Replacements in a nanobody designed against a Pseudoalteromonas acyl carrier protein

The target was an acyl carrier protein from Pseudoalteromonas, or possibly one domain of it.

Target sequence: MKNKQIIKELILIQNPSVDLSNEADFSSSFAELGLDSIDVMTIVLKIKRELGIDINDEQLSKLGTVSELIEFLDNK

Starting nanobody (VHH): QVQLQESGGGLVQAGGSLRLSCAASGRTSSIVVVAWFRQTPGKEREFVAAITWSGGTTLYADSVKGRLTISRGNAKNTVSLQMNVLKPDDTAVYYCAANVRRGGISFSYWGQGTQVTVSS

A model of the two together, with the target as the first chain:
């Protein structure tokens, strides 16, 4: 996963208490990790700023886990 | 289960101001976040601003930061978008949308849209 480290860093900046130390954590839902809708929207805006990649509302609705987000970004 | 209706759009000169309102009805207690999006013809809808239903947290797209303010409106079950120092690039149809408790990050309910046109 090309973007795994940067996305992990963005998530931890947004909520330092999120635990992504195990591979299985990347398959947990955003809610299970403790990220609410505003947290995820904030991360999406930072992705646009940092990587130049837009994630529209329709695409975002299909991305439920950190691994799905990373895969979406890696295929750009 | 949630209905949203925008109002307050119109024609304004560059540098001017508008105040948009989003009135929610139905099961409004289920709302977690209300957001504004905007769309110009031929482009994808883009995020503008969001507020938690409690009013405690706001979020803005970089393109509008410092110029637009989202808040809970004075009327019951409303959200307002105060738009200042408007630019021609702000011309779009503005939609309000609601995220509800079960939805994670998706916005399940959408208004019909209100046109904002900023002339140079």

The site was mostly helical, with a hydrophobic stretch (Ile38, Val40, Met41, Leu45) bordered by polar and charged residues (Ser37, Arg49, Asp57, Ser61). All structures and binding outcomes were computational predictions, and none was measured. Residues were numbered sequentially along each chain, without an antibody numbering scheme. Each step was compared with the parent sequence, meaning the best design up to that point.

Step 1. The replacement p.Leu59Tyr altered a CDR2 leucine that lay against target Met41, Thr42 and Leu45. The variant scored far below the parent sequence and was discarded. It could not be placed reliably on the target, possibly because a rigid aromatic ring was too bulky for the space that leucine filled.

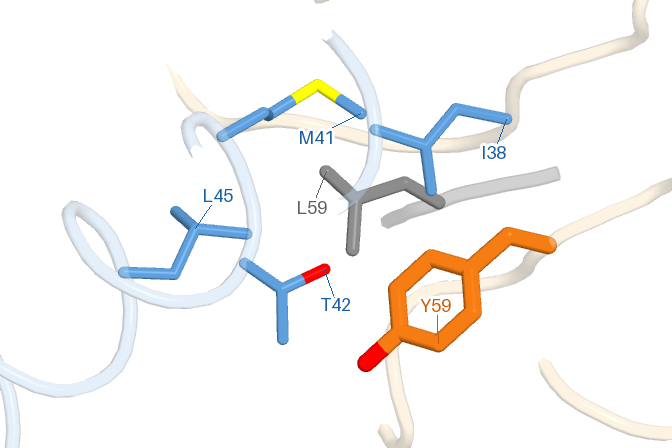
The p.Leu59Tyr site with target Ile38, Met41, Thr42 and Leu45 (old side chain gray, new orange, target residues blue). Only one of the repeated predictions is pictured each time, with dashes for its possible hydrogen bonds; the text follows the consensus of the predictions, so the two can differ.

Step 2. In CDR3, p.Asn99His and p.Ile105Ala were combined. Asn99 had hydrogen-bonded to target Ser37, while Ile105 had touched Ser37, Val40 and Leu60. Predicted binding was reduced, and neither was kept. His99 met Ser37 without a hydrogen bond, Ala105 reached only Val40, and the backbone bond from binder Gly104 to Ser37 disappeared. Lost polar or nonpolar contacts could each have been responsible.

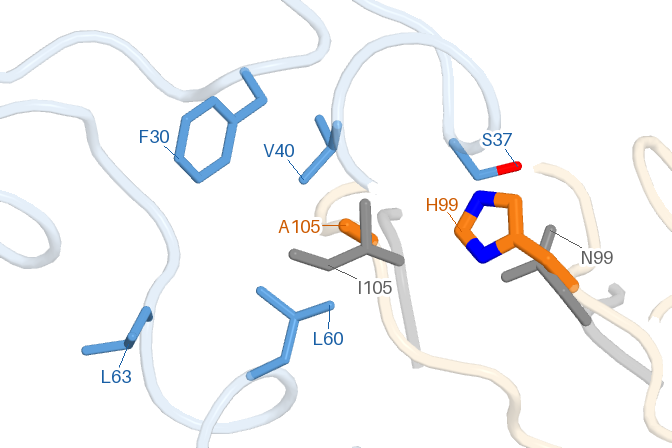
The p.Asn99His and p.Ile105Ala sites with target Phe30, Ser37, Val40 and Leu60.

Step 3. The CDR2 pair p.Thr52Val and p.Gly55Asp changed a threonine resting on target Ile38 and a glycine with no consistent target contact. The modelled interface deteriorated sharply, so the parent sequence stood. No dependable binding mode emerged. Removing the hydroxyl or restricting the flexible glycine may have disturbed the loop, but the effects were not separated.

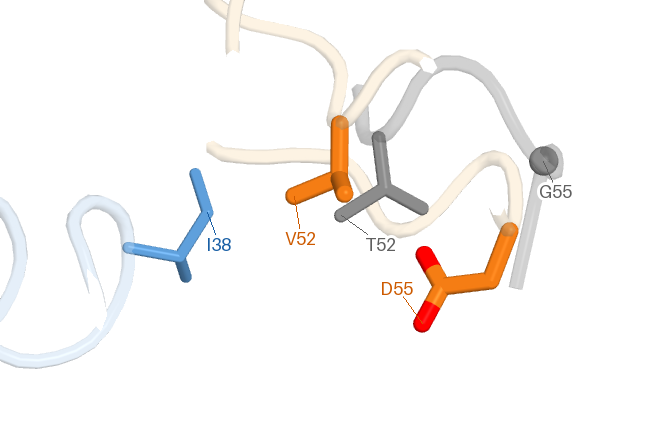
The p.Thr52Val and p.Gly55Asp sites with target Ile38.

Step 4. Ser106 in CDR3, which contacted target Ser61, underwent p.Ser106Arg. Predicted binding was essentially unchanged, and serine was retained. Arg106 kept the contact and added a hydrogen bond to the Ser61 backbone. Binder Asn99 settled against target Ser37, but Gly104 lost its bond to that residue, so gains and losses may have cancelled.

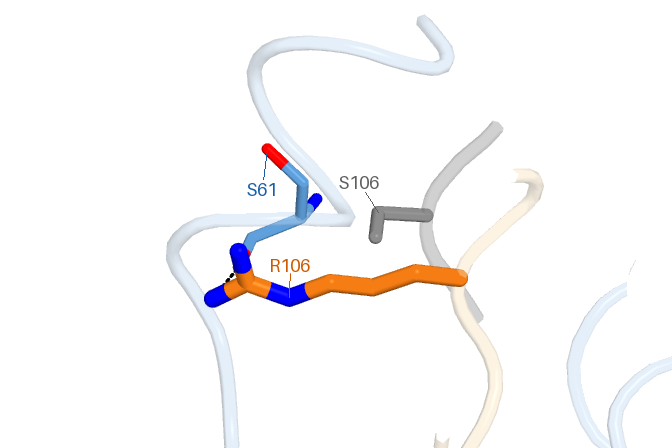
The p.Ser106Arg site with target Ser61.

Step 5. The replacement p.Leu59Ser again changed the leucine facing target Met41, Thr42 and Leu45. It scored far below the parent sequence and was dropped. The position of the nanobody became uncertain. A small polar side chain probably left this hydrophobic surface uncovered; together with the tyrosine result, this suggested a need for a medium-sized aliphatic group.

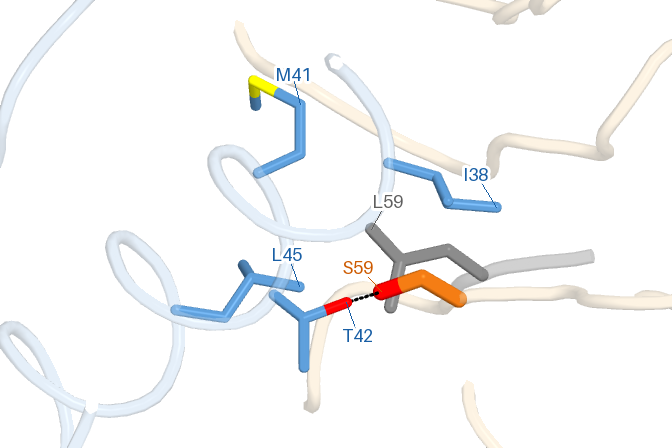
The p.Leu59Ser site with target Ile38, Met41, Thr42 and Leu45.

Step 6. With p.Ile105Trp, a large aromatic residue replaced the isoleucine touching target Ser37, Val40 and Leu60. The modelled interface deteriorated, and isoleucine stayed. Trp105 spread across Phe30, Val40, Leu60 and Ser61, and binder Glu44 leaned on target Asn56. However, Ser37 lost its contacts with binder residues 104 and 105, suggesting that the indole displaced the loop despite its wider reach.

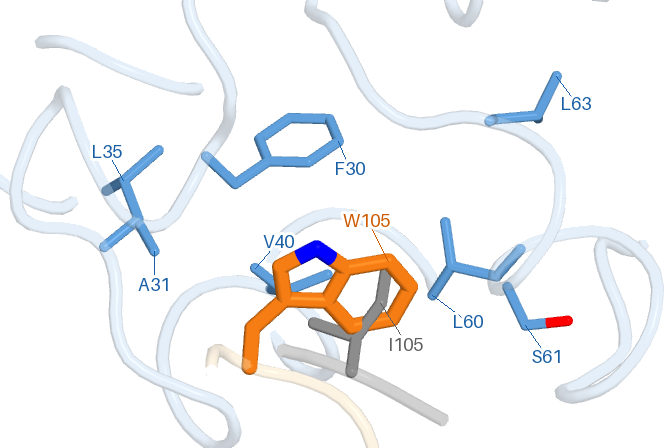
The p.Ile105Trp site with target Phe30, Val40, Leu60 and Ser61.

Step 7. The same isoleucine, with the same contacts, was next changed by p.Ile105Thr. Predicted binding improved, and the variant became the parent sequence. Thr105 lay against target Phe30, Val40 and Leu60 and hydrogen-bonded to the Leu60 backbone, while the backbone of binder Gly103 gained a bond to Ser37. Threonine probably suited this partly polar recess because it kept a compact, branched shape while adding a hydroxyl.

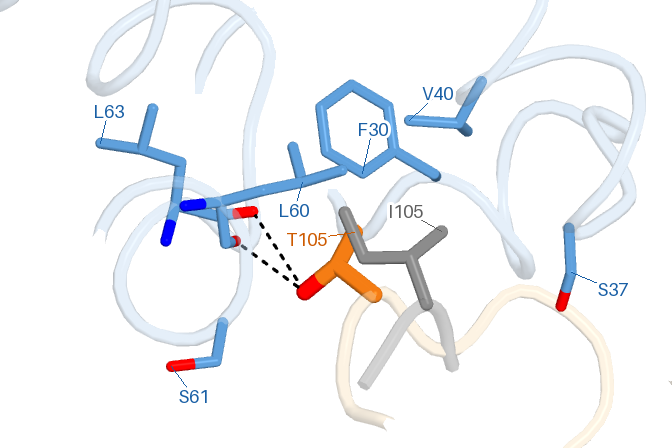
The p.Ile105Thr site with target Phe30, Ser37, Val40 and Leu60.

Step 8. The replacement p.Phe107Met removed a CDR3 ring that sat against target Met41. The result scored well below the parent sequence and was not kept. Met107 still touched Met41, and binder Ser106 moved closer to target Ser61, but the backbone bonds from Gly103 and Gly104 to Ser37 were lost. The rigid ring may have braced CDR3 in a way that a flexible chain could not.

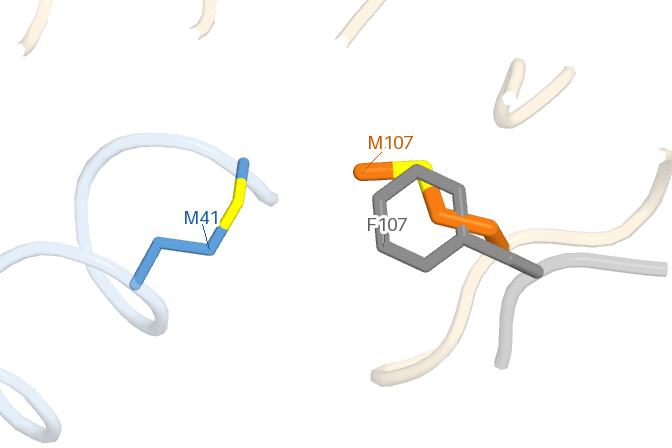
The p.Phe107Met site with target Met41.

Step 9. A negative charge was introduced by p.Ser106Asp, at a serine that now only grazed target Ser61. Predicted binding was greatly reduced, and the parent sequence remained. No reliable complex was obtained. Since arginine had been tolerated here, a carboxylate may have been unfavorable near an acidic target surface that included Asp57.

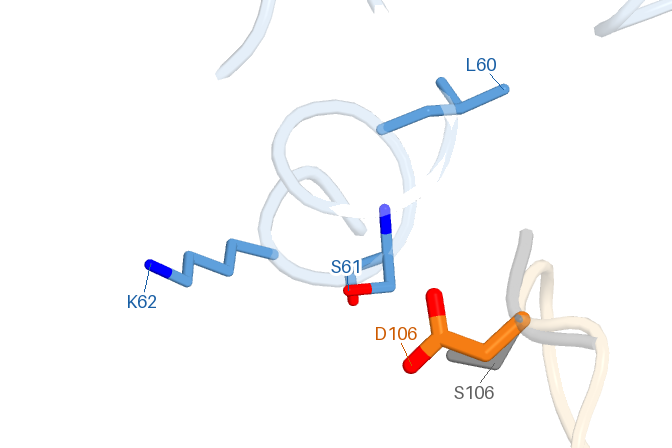
The p.Ser106Asp variant laid onto the parent's pose, with target Leu60, Ser61 and Lys62.

Step 10. Arg102 in CDR3, in marginal contact with target Ala31 and Ser37, was changed by p.Arg102Tyr. The modelled interface deteriorated severely, and arginine was kept. The variant had no well-defined placement. Such slight contacts did not explain the result, although a positive charge near target Asp36 may have been useful.

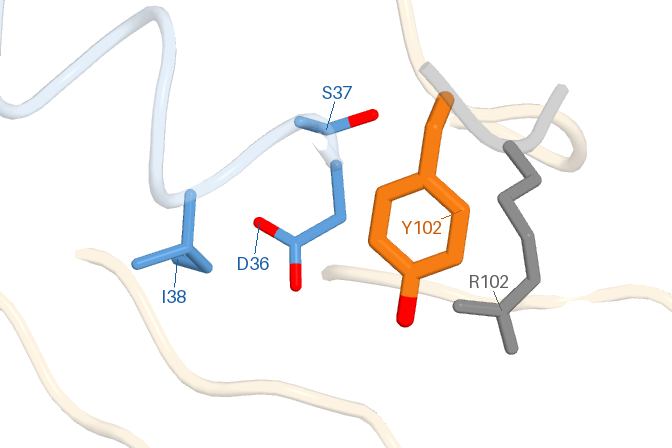
The p.Arg102Tyr variant laid onto the parent's pose, with target Asp36, Ser37 and Ile38.

Step 11. The replacement p.Ala50Gln lengthened a CDR2 side chain that had just brushed target Ile38 and Met41. This variant scored far below the parent sequence and was set aside. Its binding mode was unresolved. Glutamine probably placed a sizeable polar group in a tight, hydrophobic space.

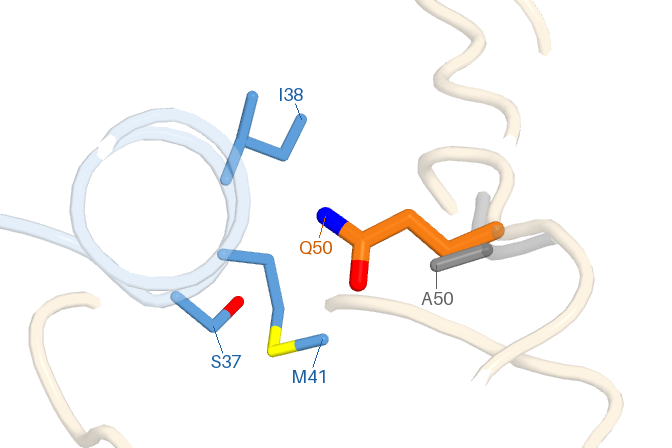
The p.Ala50Gln site with target Ser37, Ile38 and Met41.

Step 12. In CDR1, p.Val33Ala shortened a valine then touching target Ile38 and Met41. The modelled interface improved, and the replacement was carried forward. Ala33 contacted only Ile38. Binder Glu44, Asn99 and Thr105 gained packing against target Asn56, Ser37 and Asp36, respectively, whereas Thr57 left Ile38 and the Gly103 and Gly104 bonds to Ser37 disappeared. The smaller side chain may have let the nanobody seat itself better. Those backbone bonds were evidently dispensable in this arrangement.

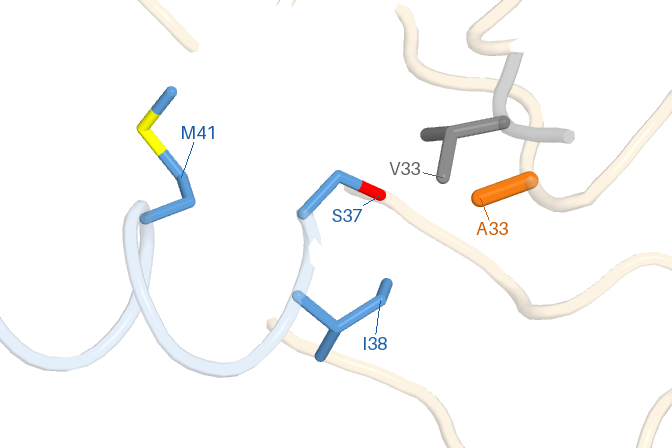
The p.Val33Ala site with target Ser37, Ile38 and Met41.

Step 13. The replacements p.Leu59Pro and p.Thr105Ala were made together. Leu59 had covered target Ile38, Met41, Thr42 and Leu45, and Thr105 had touched Phe30, Asp36, Ser37 and Val40. Predicted binding fell steeply, and both were rejected. Pro59 retained only Ile38 and Ala105 only Val40. Binder Thr57 returned to Ile38, while Glu44 lost its packing on target Asn56. Reduced coverage at either position could have contributed, as could backbone strain from proline.

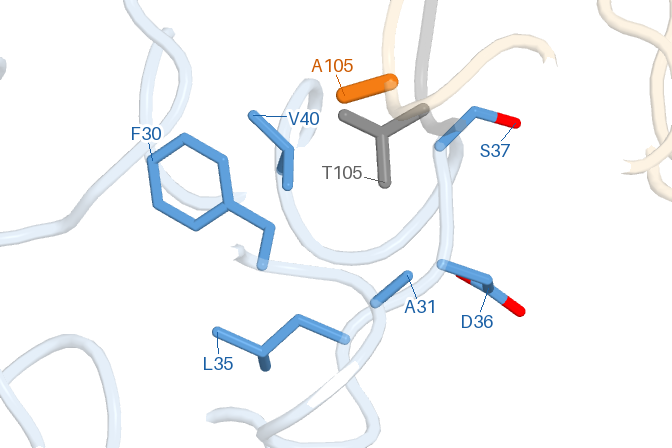
The p.Thr105Ala site with target Phe30, Asp36, Ser37 and Val40.

Step 14. In CDR3, p.Asn99Ser accompanied p.Ser106Asn. Asn99 had both hydrogen-bonded to and rested against target Ser37, while Ser106 had scarcely reached Ser61. The pair scored above the parent sequence and was adopted. Ser99 preserved the hydrogen bond with less bulk, Asn106 made firmer contact with Ser61, and binder Thr105 no longer touched Ser37. Neutral polar groups of these lengths plausibly matched the target serines better, although neither replacement was tested alone.

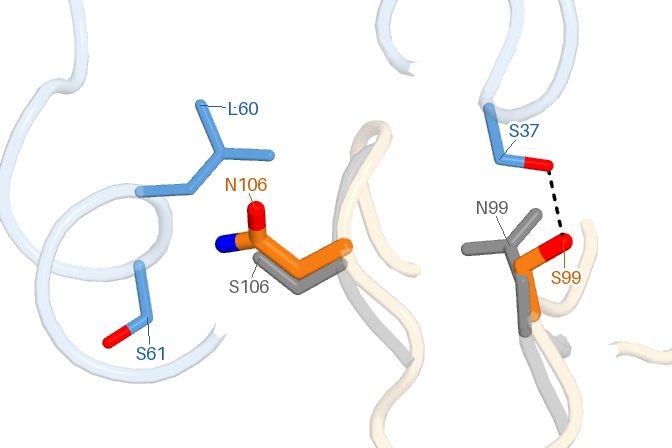
The p.Asn99Ser and p.Ser106Asn sites with target Ser37, Leu60 and Ser61.

Step 15. The replacements p.Ile51Arg and p.Phe107Leu changed a CDR2 residue at the fringe of target Ile38 and the ring contacting Ser37 and Met41. The modelled interface deteriorated markedly, leaving the parent sequence in place. The nanobody adopted a different pose, in which Arg51 only grazed Leu45 and Leu107 had no persistent target contact. Loss of the ring was a plausible cause, given the methionine result, but a charge at a normally inward-facing position could also have disrupted CDR2.

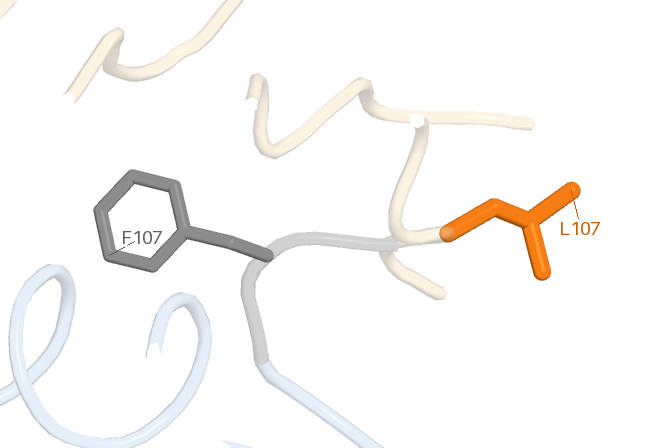
The p.Phe107Leu site, with the old binder laid onto the new pose and no target residue close enough to be drawn.

Step 16. The pair p.Gly104Tyr and p.Asn106Ile altered a CDR3 glycine lightly touching target Ala31 and the asparagine against Ser61. Predicted binding was reduced, and neither was retained. Tyr104 found no stable partner, while Ile106 lay against Ser37, Val40 and Leu60. Binder Thr105 shifted to Ser61 and lost Phe30, Ala31 and Asp36. The loop appeared to have rearranged, through loss of the flexible glycine, inward turning of the hydrophobic isoleucine, or both.

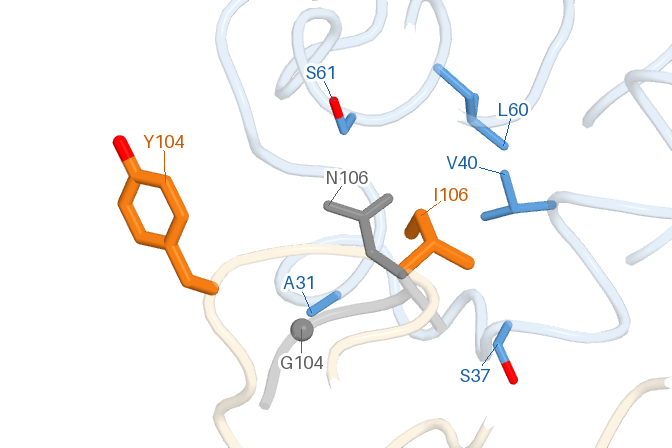
The p.Gly104Tyr and p.Asn106Ile sites with target Ala31, Ser37, Val40, Leu60 and Ser61.

The best design was that of step 14, carrying p.Val33Ala, p.Asn99Ser, p.Ile105Thr and p.Ser106Asn. It scored far above the starting nanobody, and its interface was predicted with confidence.

Final sequence: QVQLQESGGGLVQAGGSLRLSCAASGRTSSIVAVAWFRQTPGKEREFVAAITWSGGTTLYADSVKGRLTISRGNAKNTVSLQMNVLKPDDTAVYYCAASVRRGGTNFSYWGQGTQVTVSS

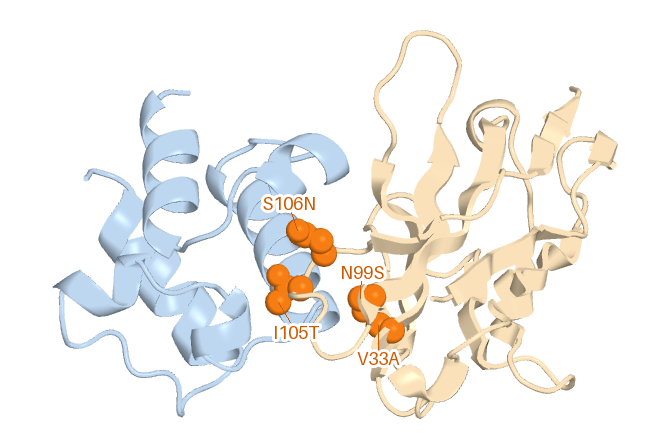
The whole final complex, with the target pale blue, the binder pale orange and side chains differing from the start as orange spheres.

Overall, the predictions favored closely fitted hydrophobic cover over target Ile38, Met41, Thr42 and Leu45. This came from binder Phe47, the aliphatic Leu59, the aromatic Phe107 and Thr52, with small side chains preferred at 33 and 50. In CDR3, they favored a compact threonine at 105, finally seated against target Phe30, Ala31, Asp36 and Val40. They also favored the neutral polar combination of Ser99 and Asn106, facing target Ser37 and Ser61.

Framework contacts completed the modelled interface, although none was varied. Binder Arg45 and Asp62 formed salt bridges with target Asp57 and Arg49, respectively, Glu44 hydrogen-bonded to target Asn56, and Phe37 and Trp110 lay against Asp57.

The predictions disfavored tyrosine or serine at binder position 59, glutamine at 50, tyrosine at 102, tryptophan at 105, aspartate at 106 and loss of the ring at 107. Proline at 59, alanine at 105 and the replacements at 51, 52, 55 and 104 appeared only in unfavorable pairs, as did histidine at 99 and isoleucine at 106, so their individual costs remained uncertain.